# Antibody Fv substitutions against a Pseudomonadota rhodanese domain

Target, a rhodanese domain-containing protein from Pseudomonadota: MPESISVAELNALLATRTALLLDVRRAQAFAESPTIIPGALRRAPEHVADWAAELPRQQPMVVYCVHGHEVSQGVAAQLAELGLPVRFLAGGIAQWQAEGGVTVSPTD

Starting Fv, heavy chain (HC) and light chain (LC): VH: EVQLVESGGGLVQPGGSLRLSCAASGYTVSDYGIHWVRQAPGKGLEWVGYNYLYFGYSNYNEKFKGRFTISSDKSKNTAYLQMNSLRAEDTAVYYCSRDEDSIPFPYWGQGTLVTVSS VL: DIQMTQSPSSLSASVGDRVTITCRASQAIGNVIAWYQQKPGKAPKLLIYSLSNLYTGVPSRFSGSGSGTDFTLTISSLQPEDFATYYCQETSGYSITFGQGTKVEIK

The predicted pose of the binder on its target:
Amino acid sequence: MPESISVAELNALLATRTALLLDVRRAQAFAESPTIIPGALRRAPEHVADWAAELPRQQPMVVYCVHGHEVSQGVAAQLAELGLPVRFLAGGIAQWQAEGGVTVSPTD
Amino acid sequence: EVQLVESGGGLVQPGGSLRLSCAASGYTVSDYGIHWVRQAPGKGLEWVGYNYLYFGYSNYNEKFKGRFTISSDKSKNTAYLQMNSLRAEDTAVYYCSRDEDSIPFPYWGQGTLVTVSS
Amino acid sequence: DIQMTQSPSSLSASVGDRVTITCRASQAIGNVIAWYQQKPGKAPKLLIYSLSNLYTGVPSRFSGSGSGTDFTLTISSLQPEDFATYYCQETSGYSITFGQGTKVEIK
């Protein structure tokens, strides 16, 4: 079972500037709400096998989707199978926003 | 057109096992998480868990871990709910449903009744 | 897990009435709430997702609102086909949680 991270824990982790943050929402879900958690990189979840090979092996990473359910859990499970230090955001970007987290346009 | 059809419900004795099927059409079962939700007679809806075959991953409501297993077979385009060590309180209509990220459960089957009784 | 408490458990109303159903989450959740309608012997039907978005084919008399822990489904002018049981649902945790349901009956 992939490990989760709470919004509070993610805020603390992001303040260290040591973690990679990946937005793995499906394209339709992203298009419906096209802001990201600051510093996130977009990565298509259905292509995880392709882009996973390009990830740094030792850098802690967090993946998130809309709600922290099957998409981010599935991506995290695949990355963990490859030995990557990954967690998924519990409640996804929706919980991040509910707890007052800032989102930005991807071009910022 | 997406359709989900449950089958395999019936009468089973306490302690018994039963496997439910959810036949999917209109899409490939491996491309989305397949969820099971149950409803005891006169009661509300209760999430059981999901399987997402593409990622090879499942997650369950803690209440059912160890007794219930959700799996999928891409070649038959079908998901399954394996229920073991059944109890009277597991009597319910069991639905399968498909989630879509920001749109939770737009697709439901018709349900299949499981009755656990002596 | 998050608990979702609906109120009321049931209500009686007449055609044309404004009906309000409330869900309270045990902790703050985002806009990850959905509402379903269910008639006896049928599967639930999605009405509203992501707090306030109407699902395809759902009449505009249905609306959703709220924030934090308190969420509301409103039917602005009740129609005969609206007598049903309504459920809220959240997905902000590891689990998916439904409210216990609100039955809307004809007065």

The site centred on the target's C65–H69 loop and the E70–Q78 helical stretch after it. R26, A29, E32 and P45–V48 lay on the HC side, while the N-terminus, F88 and A94–A98 lay on the LC side. Binder residues carry an HC or LC prefix here, and unprefixed residues belong to the target. Numbering is sequential along each chain rather than by an antibody scheme.

All structures and binding effects here are computed predictions, not experimental findings.

## CDR-H3 and CDR-L3

After HC D101H, the binder was predicted to hold the target far more loosely than the starting design, which remained the running best. The aspartate had made a salt bridge with R26, hydrogen-bonded to its backbone and rested against R26 and A29. Histidine gave no reliable pose, so I could only infer that a bulkier, mostly neutral ring suited the arginine's surroundings poorly.

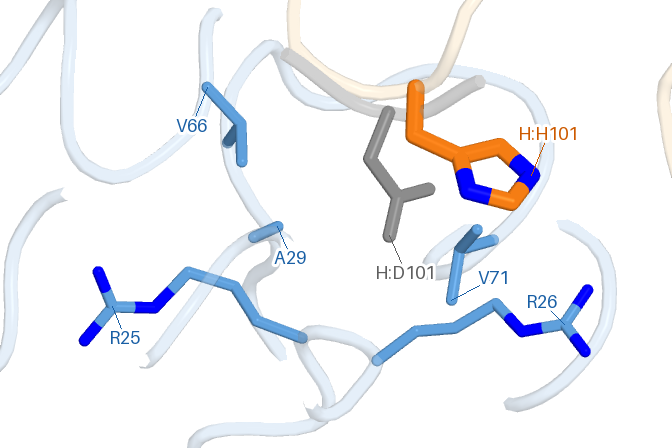
HC D101H near target R26 and A29, with the old side chain gray, the new one orange and target residues blue. In every panel, a dashed line is a polar contact in that particular model; the discussion ignores those that don't recur across predictions.

Honestly, LC G93P looked like an improvement in the prediction, and it became the running best. Glycine had only grazed H69, whereas proline sat against S4 and F88 and made a backbone hydrogen bond to Q73. Elsewhere, HC D99 gained a salt bridge with R26. Proline probably both supplied nonpolar surface and stiffened CDR-L3.

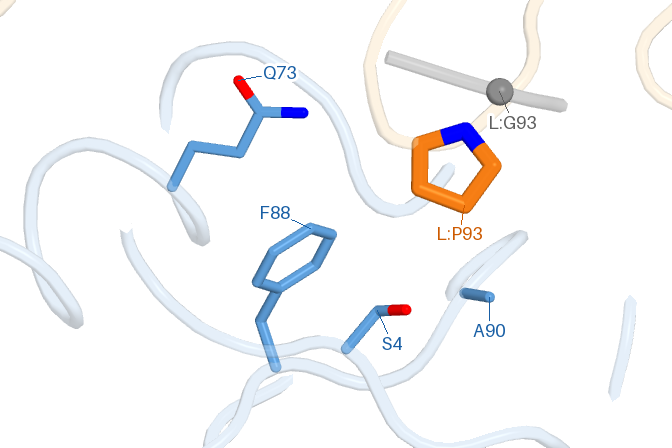
LC G93P with target S4, Q73 and F88, the old binder laid onto the new pose.

## CDR-H2 against the helix

Once HC F55L went in, the modelled binder bound far more loosely, so the substitution was dropped. Phenylalanine had lain across P45, V48, G74, V75 and Q78, a largely nonpolar patch. Leucine yielded no trustworthy pose, perhaps because it could not cover what the flat ring had.

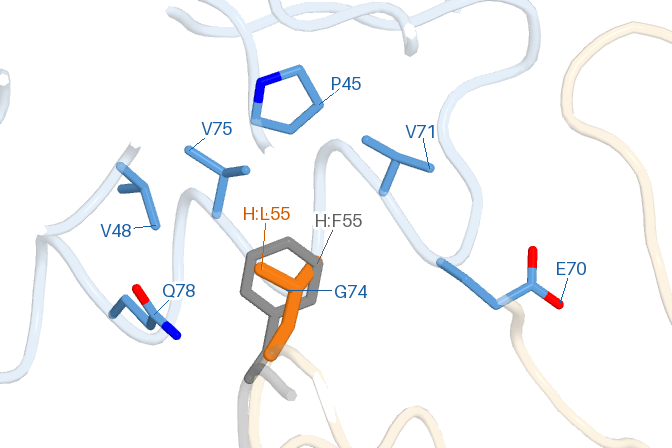
HC F55L beside target P45, V48, G74, V75 and Q78.

In the computational screen, HC F55I was predicted to weaken binding sharply and was also discarded. This candidate could not be placed confidently either. Isoleucine is thoroughly hydrophobic, which suggested that the patch needed phenylalanine's size and shape as well as its greasiness.

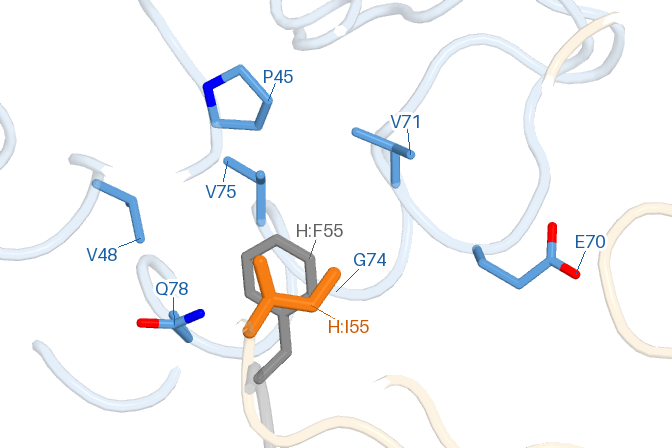
HC F55I with target P45, V48, V71 and V75.

## Around the V66–H69 loop

HC S102D was flagged as a possible affinity gain and became the running best. Serine had touched V66. Aspartate lay against V66 and H67, hydrogen-bonded to both backbones, and used its own backbone to bond to H67. A carboxylate is a good acceptor for exposed loop NH groups, which probably explained the gain. HC G33 also picked up a backbone hydrogen bond to E70, while HC D101 lost its R26 salt bridge, so that pair was evidently dispensable here.

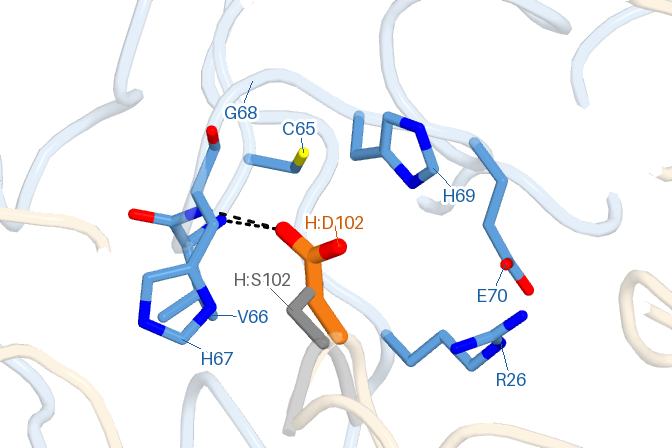
HC S102D at the target's C65–E70 segment, with R26.

The model said LC V32D greatly weakened the interface, and it was not kept. Valine had nestled against H67 and G91, while aspartate left no dependable pose. Putting a charge into a close nonpolar contact probably cost too much in lost hydration.

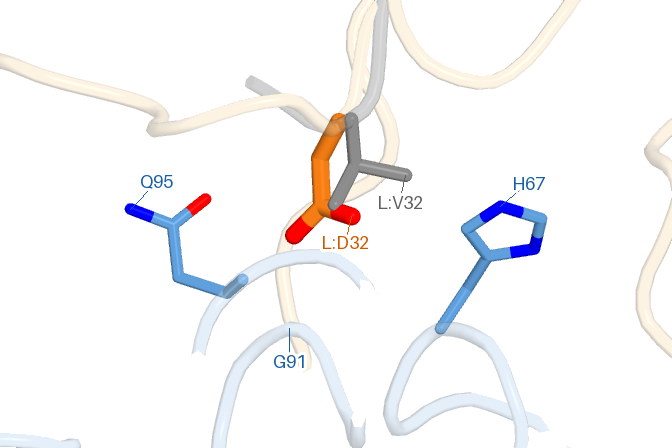
LC V32D with target H67 and G91, the variant laid onto the earlier design's pose.

## The nonpolar contacts of CDR-H2 and CDR-L3

After HC F55L, now on the background carrying HC S102D, the predicted hold was far looser than that of the running best, which stood. Again no credible pose replaced the ring's spread from P45 to Q78. The added CDR-H3 bonds apparently could not compensate.

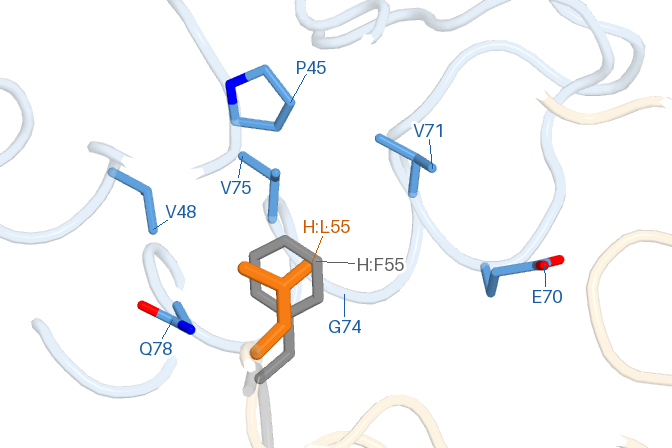
HC F55L among target P45, V48, G74 and V75.

LC I96L looked like a big step backward in the model and was rejected. Isoleucine had pressed against H69, which leucine scarcely reached. The HC G33–E70 hydrogen bond and HC D99–R26 salt bridge disappeared, and HC D102 came near the like-charged E32. Moving a single branch point seemed enough to unsettle the wider interface.

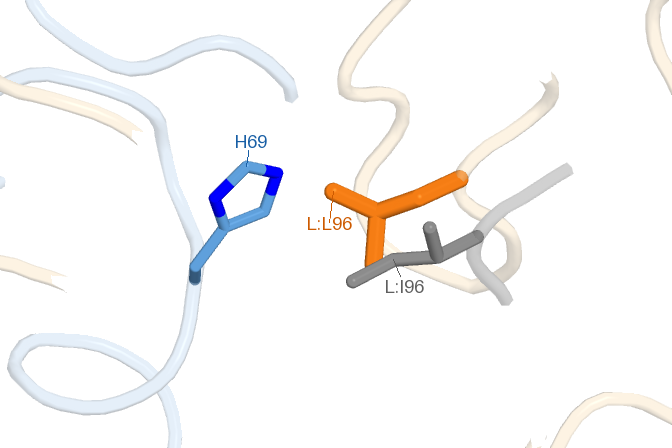
LC I96L next to target H69.

## The heavy chain around R26, V66 and E70

With HC D102H in place, the binder was expected to bind more loosely, so aspartate stayed. Histidine still touched V66 and found a hydrogen bond to E32, but gave up the bonds to V66 and H67. The new bond was apparently a poor trade for that grip on the loop.

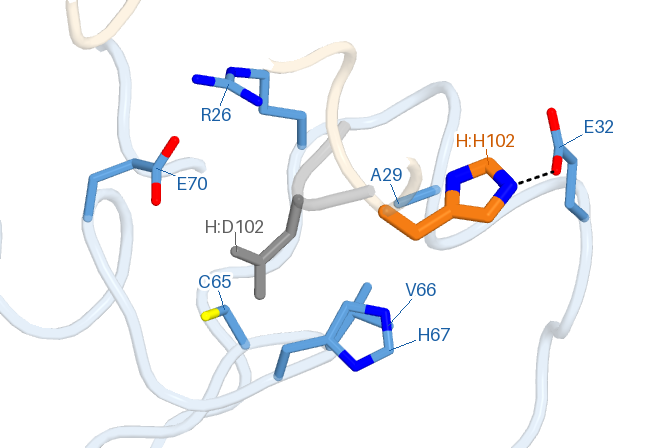
HC D102H with target E32, V66 and H67.

HC D102L was predicted to weaken binding and was set aside too. Leucine contacted A29, E32 and V66 and kept the main-chain bond to H67, but its side chain could not accept hydrogen bonds. Alongside serine and histidine, it pointed to the carboxylate as the useful feature.

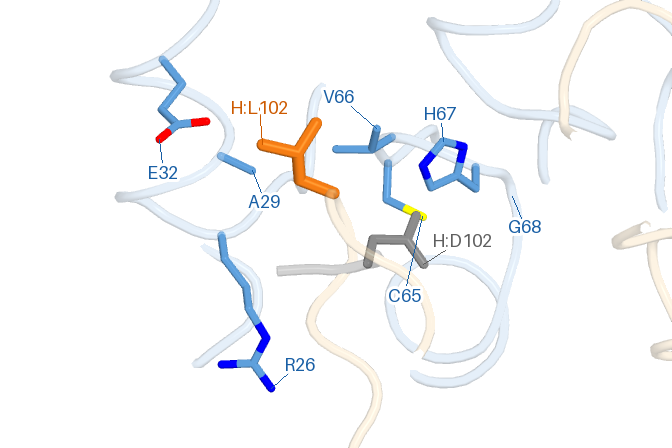
HC D102L with target A29, E32, V66 and H67.

HC G33A was flagged as a possible no-op for affinity and was not carried forward. Glycine's backbone hydrogen bond to E70 gave way to alanine packing on the same residue. HC H35 also settled against E70, while HC D102 lost part of its hold on H67. The gains and losses seemed to cancel.

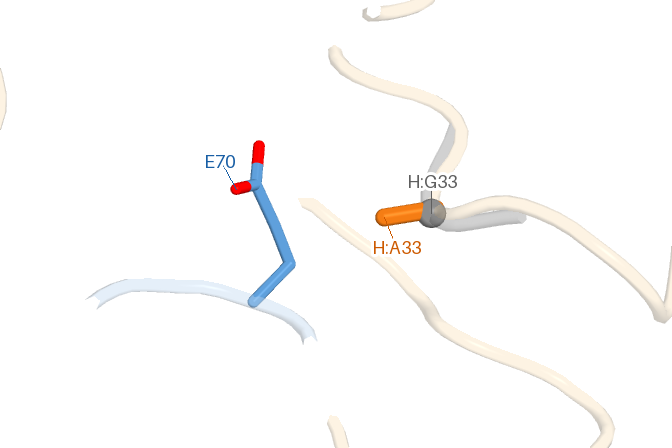
HC G33A beside target E70.

According to the model, HC Y52K badly weakened the interface, leaving the running best unchanged. Tyrosine had hydrogen-bonded to R26 while lying on E70 and V71, and lysine produced no convincing pose. A positive charge near E70 might sound attractive, but it would also have been near R26, and a flexible chain probably could not replace the ring.

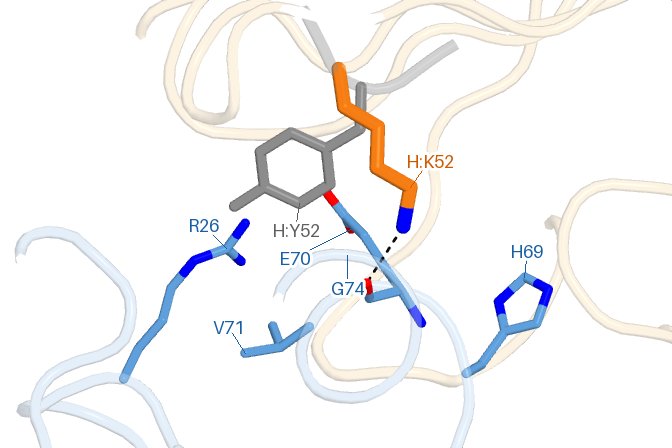
HC Y52K with target R26, E70 and V71.

## The light-chain loops and CDR-H2

After LC N31I, the binder was predicted to hold on more tightly, and this candidate became the running best. Asparagine had touched A98 and bonded to Q95 through its backbone. Isoleucine kept that bond and spread over A94, Q95 and A98. Since the bond needed no polar side chain, a hydrophobic one was free to cover the alanine-rich helix face, the likely source of the gain.

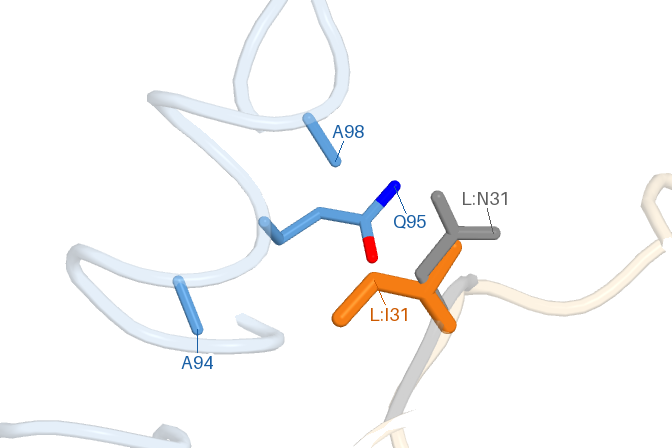
LC N31I against target A94, Q95 and A98.

HC F55L looked like a large step backward in this background's prediction too, and was dropped. This time there was a pose to inspect. Leucine touched V71, G74 and V75 and made a backbone bond to Q78, but no longer reached P45 or V48. The HC Y50–Q73 hydrogen bond also went. That supported the idea that the ring bridged the helix and the P45–V48 segment.

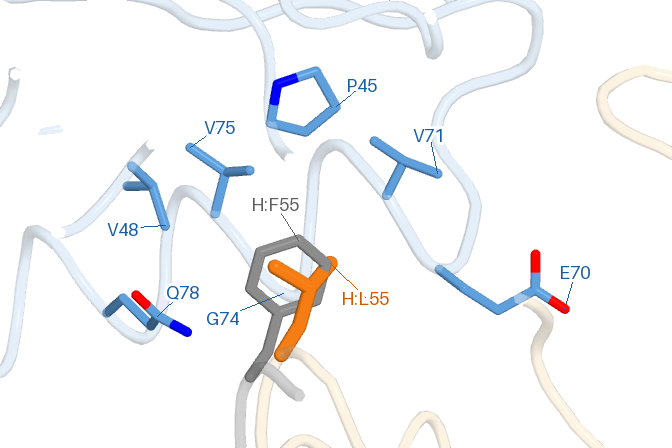
HC F55L with target P45, V48, V71, G74, V75 and Q78.

Once LC S92Y was introduced, computed binding was looser, so serine was retained. Serine had only brushed H69, and tyrosine gained a contact with A90. However, LC P93 left S4, HC Y52 left V71 and HC Y50 lost its bond to Q73. The extra bulk probably shifted the binder away from better contacts.

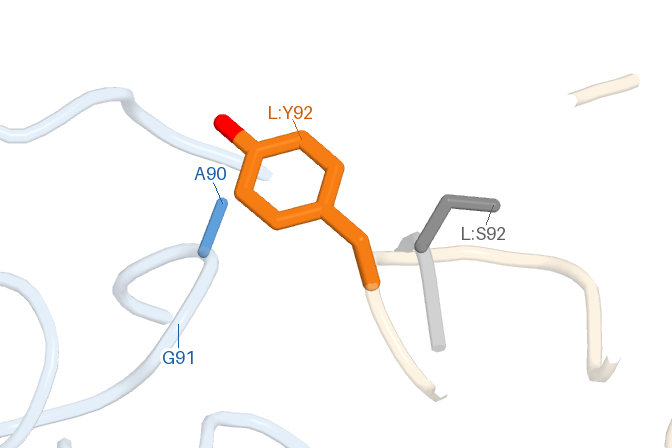
LC S92Y near target A90 and G91.

In the screen, LC V32S was predicted to weaken binding and was not adopted. Valine had leaned on H67, whereas serine made no lasting target contact. HC D102 also let go of V66, and HC F55 of P45. Together with the larger loss from aspartate, this suggested that the position needed nonpolar bulk.

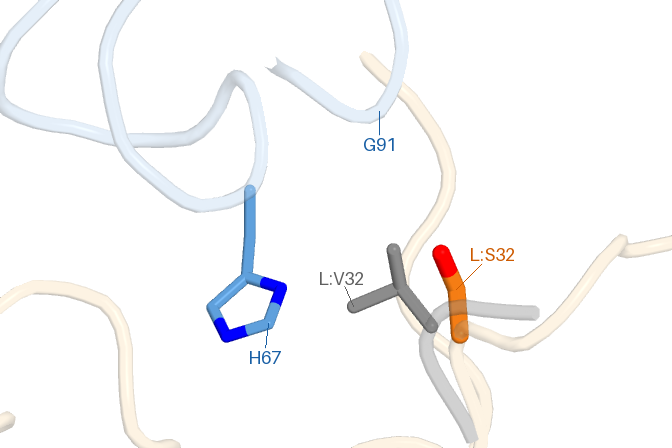
LC V32S with target H67 and G91.

HC Y52H was flagged for a possible large affinity loss and was rejected. Histidine lay on E70 and hydrogen-bonded to it, but lacked tyrosine's contacts with R26 and V71. HC H35 and HC Y50 lost contacts with E70 as well. As with lysine, a partner for the glutamate seemed no replacement for tyrosine's broad ring and reach.

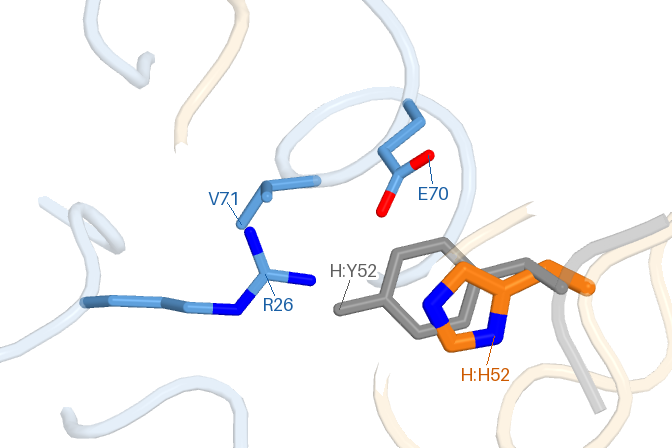
HC Y52H with target R26, E70 and V71.

## What the predictions favored

The best design overall combined HC S102D with LC N31I/G93P. It was predicted to bind far better than the start, with a confidently modelled interface.

Final Fv: VH: EVQLVESGGGLVQPGGSLRLSCAASGYTVSDYGIHWVRQAPGKGLEWVGYNYLYFGYSNYNEKFKGRFTISSDKSKNTAYLQMNSLRAEDTAVYYCSRDEDDIPFPYWGQGTLVTVSS VL: DIQMTQSPSSLSASVGDRVTITCRASQAIGIVIAWYQQKPGKAPKLLIYSLSNLYTGVPSRFSGSGSGTDFTLTISSLQPEDFATYYCQETSPYSITFGQGTKVEIK

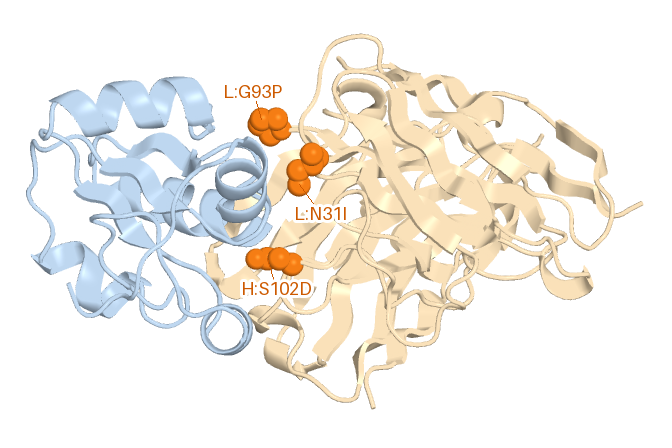
The final complex, target pale blue and binder pale orange, with side chains that differ from the start as orange spheres.

The predictions favored aromatics against the central helix: HC F55 spanning P45, V48 and G74–Q78, and HC Y52 linking R26 to E70 and V71. HC H35 and HC Y50 added hydrogen bonds to E70 and Q73, though neither was varied. At the V66–H67 backbone they favored a carboxylate, HC D102, which also formed a salt bridge with R26 in the final model.

On the light chain, they favored closely fitted nonpolar side chains: LC I31 on A94–A98, LC V32 on H67, LC P93 on S4 and F88, and LC I96 on H69.

The changes to avoid were aliphatic replacements for HC F55, lysine or histidine for HC Y52, histidine for HC D101, and histidine or leucine for HC D102. The same went for polar residues at LC 32, a bulky ring at LC 92, and even the seemingly conservative leucine at LC 96. In these models, a new contact was seldom worth disturbing the fit of its neighbours.